Substitutions in a nanobody against a betaproteobacterial cupin

The target is a cupin from Betaproteobacteria, possibly one domain of the protein: MTTQGFVASHAKDARFERGLRSFFEYRDLGIHEATQGRVAAHVIRAAGGAAFLSQPHLHRTAFQLVYVLKGWIEFEYEGQGVVRLEAGSCVYQPPGIRHQELGHSDNVELFEVVLPGDFKTEEVSSVNP

The starting nanobody, numbered sequentially along its chain: DVQLVESGGGLVQAGGSLRLSCAASGFTFSDERMYWGRQAPGKGREWVSGIGPDGNGIAYASSVKGRFTISRDNAKNTLYLQMNNLKPEDTALYYCVKIQFIRRGGTIVVPPIIYWGQGTQVTVSS

Backbone model:
Amino acid sequence: MTTQGFVASHAKDARFERGLRSFFEYRDLGIHEATQGRVAAHVIRAAGGAAFLSQPHLHRTAFQLVYVLKGWIEFEYEGQGVVRLEAGSCVYQPPGIRHQELGHSDNVELFEVVLPGDFKTEEVSSVNP
Amino acid sequence: DVQLVESGGGLVQAGGSLRLSCAASGFTFSDERMYWGRQAPGKGREWVSGIGPDGNGIAYASSVKGRFTISRDNAKNTLYLQMNNLKPEDTALYYCVKIQFIRRGGTIVVPPIIYWGQGTQVTVSS
């Protein structure tokens, strides 16, 4: 019998899976299942290679937080310009903020928390309308 | 004084190739991530590619992936863009770009300074 709503995920047991149309791999932390879809959380790392999805886009979220564990990643954000996030950096991405990844280091690792755990991503024509 | 001087643009038929160069001065080139941007007629500027100081962290816009190759020669302070299989939609003014981040402690993020060169024109005829 499993305790509902409790989960522990240990790095020594981690499994990373490649995201759809992404140059990133995702380690599911069990939060989506434990919260019945209210929250998702992942460790995200570079899958190798040089390519990335560089279309400007937005997420239809209520909350999204990204914390950099290793390396660096750069985004251009609507109204904020270019932000380089390095190990120890944290960004709060407000609902619907337009952004575009400009690149990342080969060793980048991120921790991400998002609400709701299932959300839409929409491509847009530009970061700044 | 940061200077970014692009060259190598021109008129080329669809399917052709061009190699762009950017001569950089006024900063320590080997310490900096460098970028190519472009602006097509009647459109806003868009990012094309980026490359880290040691040649790592390479990124491409999806529209150019597999056709364009960014590279750098730190001994010559020069950034390159090899453009193959050119298409009419690649017609644009191409810019070499450097970003200077201004760091402050705490929660206040100071906008960076973005340096754009004057650009080199690429025109792809069908």

Every structure and outcome here is a model prediction, not an experimental result.

I58M+P112I is predicted to bind more weakly than the starting design, which remains the baseline. Originally, I58 in the binder's CDR2 grazes target A50 and A51, while P112 in CDR3 rests against target V82. The variant has no reliable pose, so the contacts cannot explain the loss.

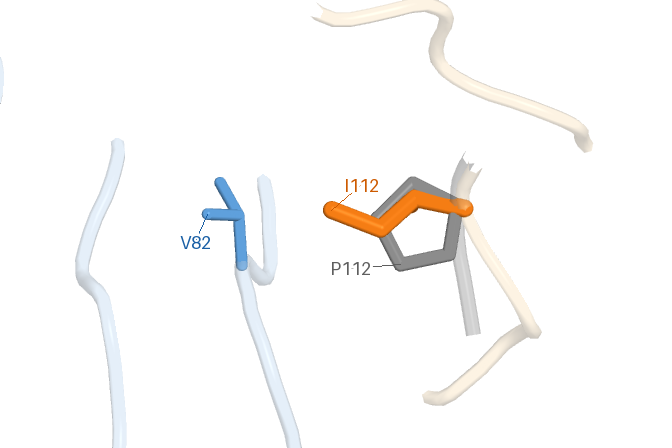
P112I beside target V82, with the old side chain in gray, the new one in orange and target residues in blue. In every panel, a dashed line is a polar contact in that particular model; only those that persist from model to model count as bonds in the text.

With N56D+G57A applied, predicted binding is greatly enhanced, and this design becomes the baseline. In CDR2, N56 only brushes target D106, and D56 makes no lasting contact. G57 skims target H104 and D106, whereas A57 packs against target W72. Placing a methyl group on that aromatic surface plausibly helps, although the two substitutions are not tested separately.

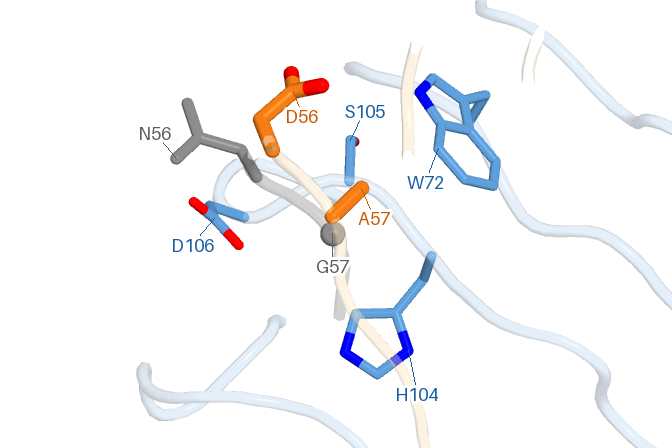
G57A and N56D with target W72, H104, S105 and D106.

With P111V in place, modelled binding falls sharply, and the baseline stands. P111 in CDR3 has only a glancing contact with target Q80, and the valine variant cannot be placed with confidence. So slight a contact does not explain the drop; the β-branched valine may favor an unsuitable loop shape.

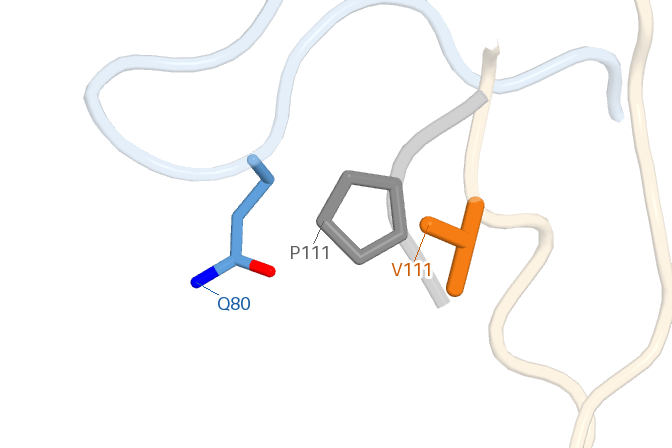
P111V, overlaid on the earlier design's pose, with target Q80.

Per the model, R103K+P111N probably boosts affinity, and both substitutions are carried forward. In CDR3, K103 keeps the salt bridge that arginine makes with target E86, and N111 lightly touches target Q80 and V82. The larger changes lie elsewhere: binder I108 now packs against target R84 and binder V110 against target V83, while binder A59 leaves target A51. The gain may come from CDR3 settling differently along the target strand.

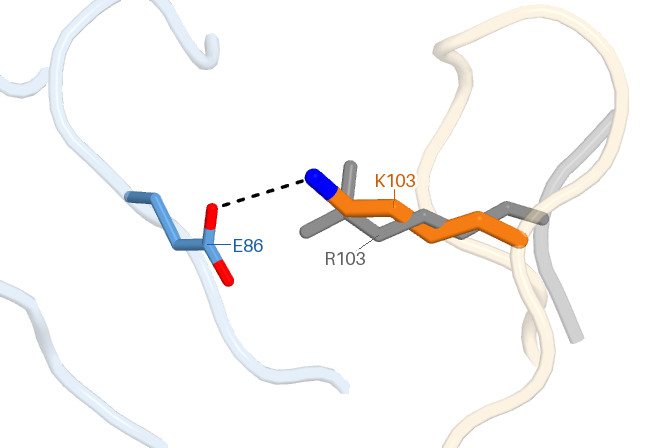
R103K with target E86.

When D54G+V110T is introduced into the baseline, predicted binding declines, and neither is kept. Binder position 54 in CDR2 has no persistent target contact as either residue. In CDR3, V110 lies against target V83, but T110 merely grazes target Q80. Exchanging a methyl for a hydroxyl may spoil that hydrophobic contact, though the glycine could also loosen CDR2.

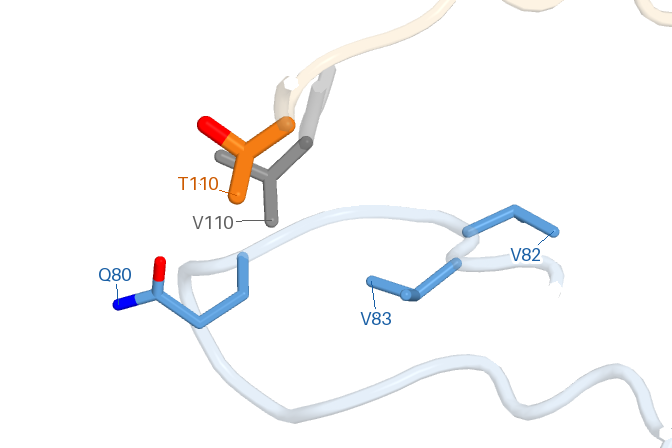
V110T with target Q80, V82 and V83.

A57E is predicted to be about equivalent to the baseline and is not adopted. The glutamate gives up alanine's contact with target W72, packs against target S105 and hydrogen-bonds to the backbone of target D106, close to that residue's own negative charge. Binder Y60 gains contact with target A51, while binder I99 and I108 lose theirs with target V82 and R84. These gains and losses appear to cancel.

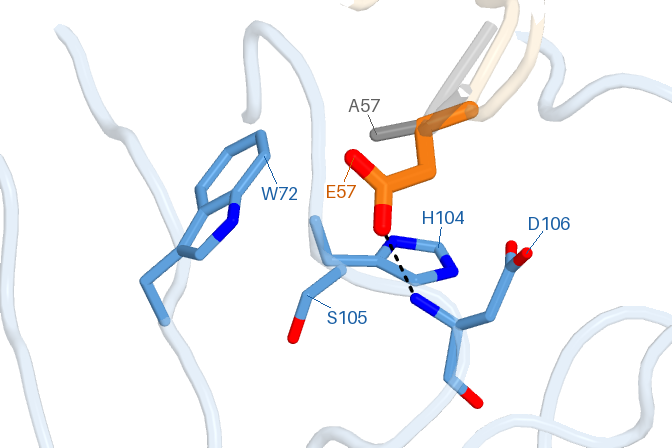
A57E with target W72, H104, S105 and D106.

With I108V+P112S applied, binding is expected to be enhanced, giving a new baseline. The shorter V108 in CDR3 loses isoleucine's contact with target R84. S112 retains proline's packing against target V82 and adds a hydrogen bond to its backbone. A small polar residue suits an exposed strand edge, so serine is the likelier contributor, although the pair leaves this unproven.

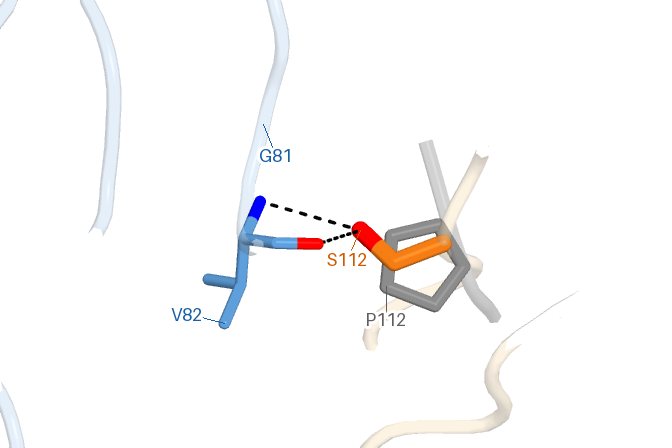
P112S with target G81 and V82.

With I99M+K103Q in place, computed binding falls steeply, and the baseline is retained. In the baseline's CDR3, I99 packs against target V82 and K103 pairs with target E86. Glutamine cannot form that salt bridge, and methionine is more flexible than isoleucine. Either could matter, but the variant yields no dependable pose to distinguish them.

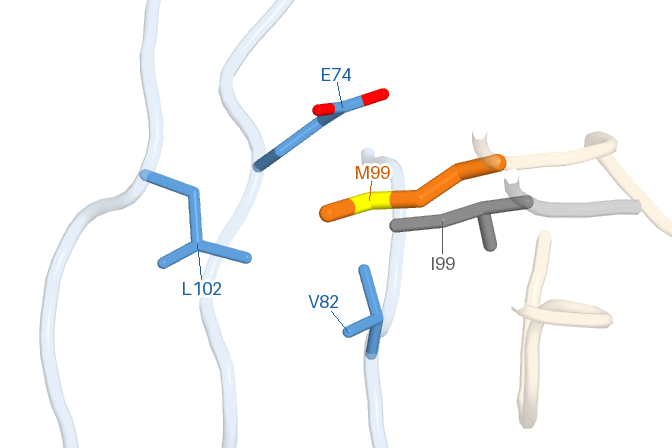
I99M with target E74, V82 and L102.

Per the model, Y35R+A57N probably lowers affinity, so it is set aside. In CDR1, the hydrogen bond from Y35 to target E74 becomes a salt bridge. N57 stays against target W72 and adds hydrogen bonds to target D106 and the H104 backbone, while framework W47 gains packing with target E76. The richer contacts do not explain the loss; the cost of removing these polar groups from water may outweigh their new bonds.

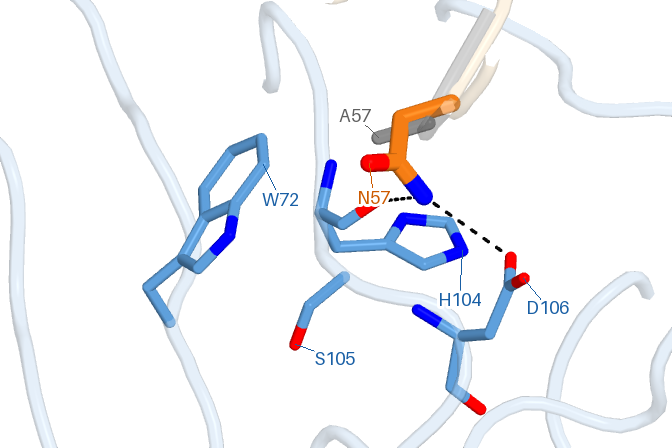
A57N with target W72, H104, S105 and D106.

When R33M+F101N is introduced, predicted binding declines severely, and the baseline stays. R33 in CDR1 lies against target W72, forms a salt bridge with E74 and hydrogen-bonds to the L102 backbone. F101 in CDR3 covers target V82, V83 and R84. The variant has no trustworthy pose, plausibly because it removes both a charged anchor and a broad aromatic contact.

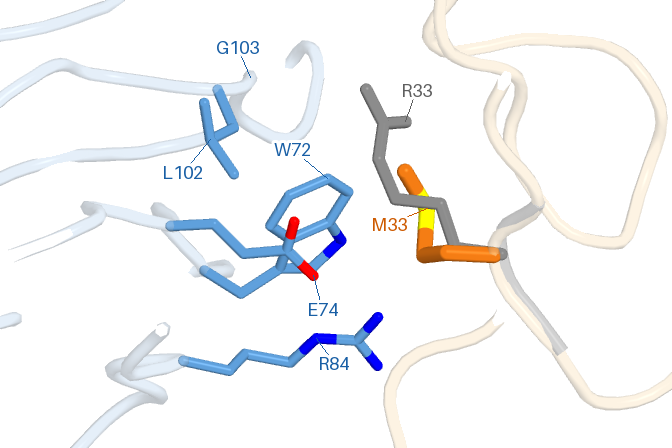
R33M, overlaid on the earlier design's pose, with target W72, E74, R84, L102 and G103.

I99L+S112R is predicted to be much weaker than the baseline and is dropped. Both binder positions normally meet target V82, with S112 also bonding to its backbone. The model finds no convincing pose for the variant. Arginine may be too bulky here, or leucine's different branching may fit poorly.

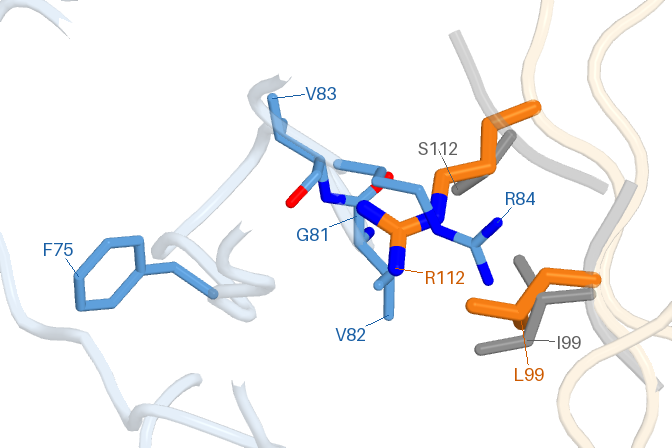
S112R and I99L, overlaid on the earlier design's pose, with target F75, G81, V82, V83 and R84.

With Y35W+I99K applied, modelled binding is greatly reduced, leaving the baseline unchanged. Tryptophan replaces the tyrosine that bonds to target E74 with a larger ring system, and lysine puts a charge where isoleucine meets hydrophobic target V82. Crowding and charge burial are both plausible, but no reliable pose emerges to support either.

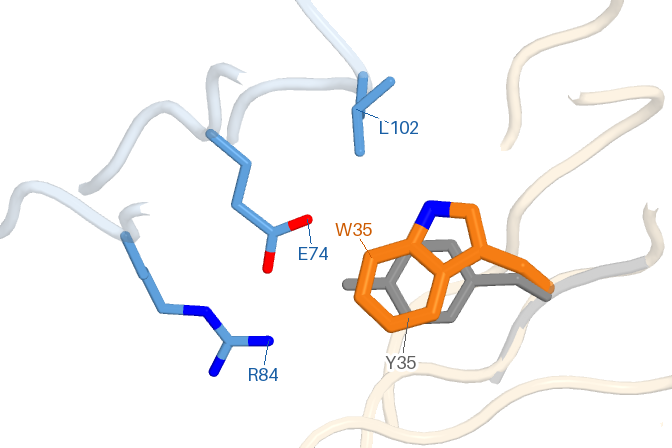
Y35W, overlaid on the earlier design's pose, with target E74, R84 and L102.

With A59M in place, predicted binding rises, and this design becomes the baseline. In CDR2, alanine packs against target L53, whereas methionine reaches target F52, S54 and L102. Neighboring binder I58 gains packing with target A51 and a backbone hydrogen bond with F52. Binder Y60 loses its backbone bond to target L53, and binder R33 comes near the like-charged target R84. This single substitution accounts for the gain, probably by filling a largely hydrophobic space and adjusting how the strands pair.

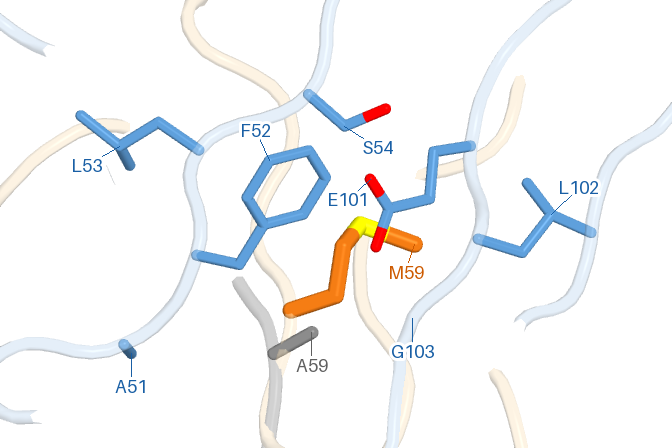
A59M with target A51, F52, L53, S54, E101, L102 and G103.

Per the model, Y35K+F101L probably lowers affinity by a wide margin, and it is not kept. K35 trades tyrosine's hydrogen bond to target E74 for a salt bridge and still contacts target L102. Binder F101 spans target E74, V82, V83 and R84, but leucine keeps only R84, and the pose shifts. The salt bridge seems unable to make up for losing the two aromatic rings.

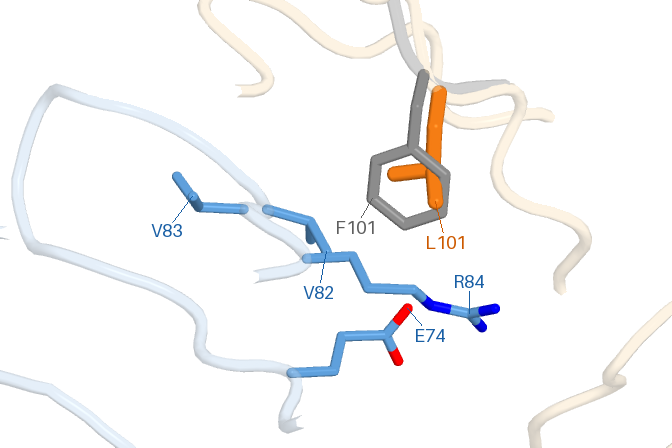
F101L with target E74, V82, V83 and R84.

When Y35F+I99M is introduced, computed binding declines, and the baseline holds. F35 still packs against target L102 but lacks the hydroxyl that bonds to target E74. M99 preserves the contact with target V82. The missing hydrogen bond is the most visible explanation, though a poorer fit of methionine cannot be excluded.

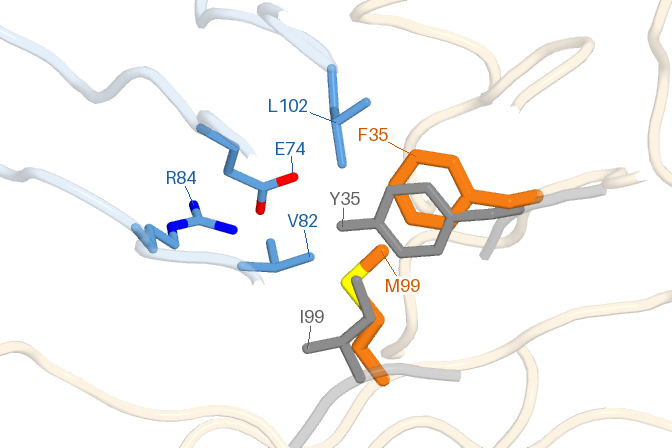
Y35F and I99M with target E74, V82, R84 and L102.

I58P+N111G is predicted to be weaker than the baseline and is not carried forward. P58 retains isoleucine's packing with target A51 and its backbone bond with target F52. G111 loses asparagine's faint contacts with target Q80 and V82. These small differences explain little; altered backbone flexibility in either loop may be responsible.

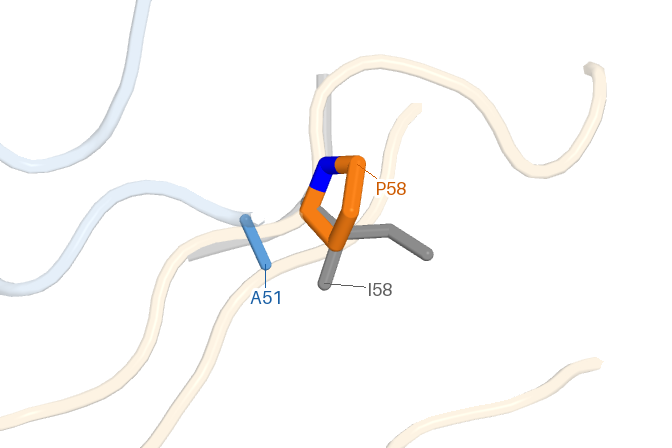
I58P with target A51.

With Y35S+S112G applied, binding is expected to be much reduced, so the baseline remains. S35 is too short to keep tyrosine's contacts with target E74 and L102. G112 bonds to target V82 backbone to backbone but no longer packs against it. Binder M59 gains contacts with target E101 and G103, and binder R33 moves away from target R84, yet these changes apparently cannot offset the lost side chains.

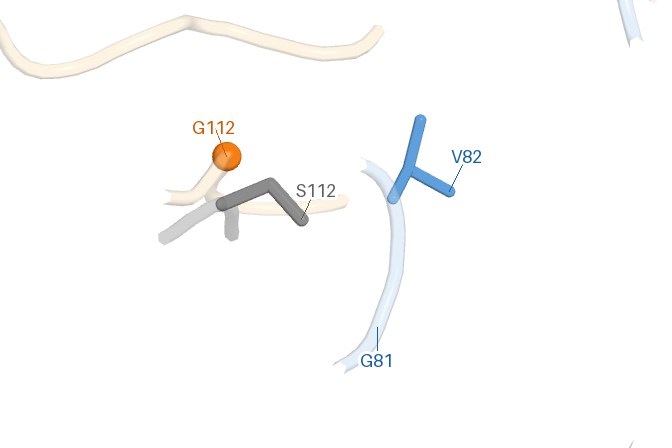
S112G with target G81 and V82.

With R33H+I58R in place, predicted binding falls, and neither substitution is retained. R58 keeps isoleucine's contacts with target A51 and F52. H33 packs against target W72 and R84 but loses the salt bridge to E74 and the bond to the L102 backbone. Those polar bonds are probably worth more than relief from the repulsion near R84, although R58 may share in the loss.

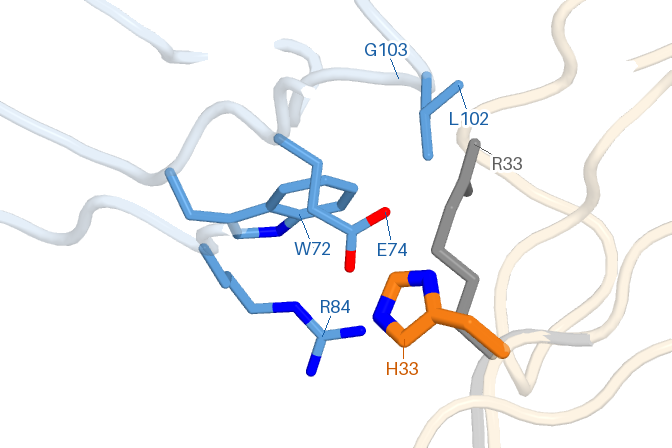
R33H with target W72, E74, R84, L102 and G103.

The best design overall carries N56D+G57A+A59M+R103K+I108V+P111N+P112S. It has a confidently modelled interface and is predicted to bind far better than the start: DVQLVESGGGLVQAGGSLRLSCAASGFTFSDERMYWGRQAPGKGREWVSGIGPDGDAIMYASSVKGRFTISRDNAKNTLYLQMNNLKPEDTALYYCVKIQFIKRGGTVVVNSIIYWGQGTQVTVSS

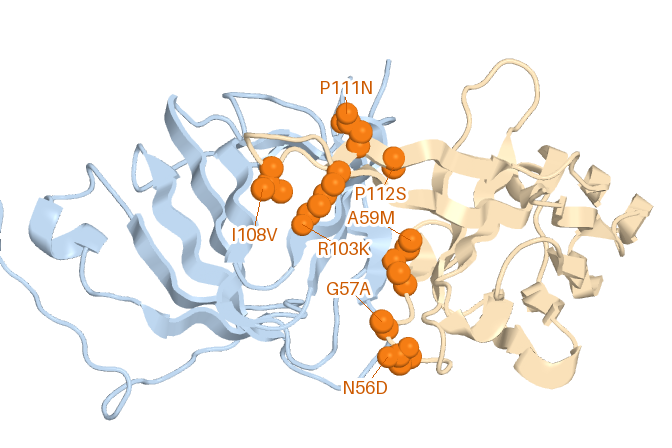
The whole final complex, with the target in pale blue, the binder in pale orange and side chains that differ from the start as orange spheres.

The predictions favor a binder that surrounds target E74 and L102 with both packing and hydrogen bonds. Binder R33 supplies a long, positive side chain, Y35 an aromatic ring with a hydroxyl, and framework W47 covers target L102 while bonding to E76. On the CDR2 side, alanine at 57 is enough to meet target W72, and a long hydrophobic residue at 59 reaches target F52 and L102. Binder I58, Y60 and S62 pair through their backbones with target F52 and S54, and framework K65 rests against target L53.

Along target V82 to R84, the model prefers binder isoleucine at 99, phenylalanine at 101 and a small hydrogen-bonding residue at 112. A positive charge at binder 103 may be worth keeping, although its salt bridge to target E86 is not among the final contacts. The predictions argue against valine at 111, bulky residues at 112, replacing Y35 with a charged residue, and giving up R33, I99 or F101. Apart from P111V, those cautions come from paired substitutions, so the cost of each alone remains uncertain.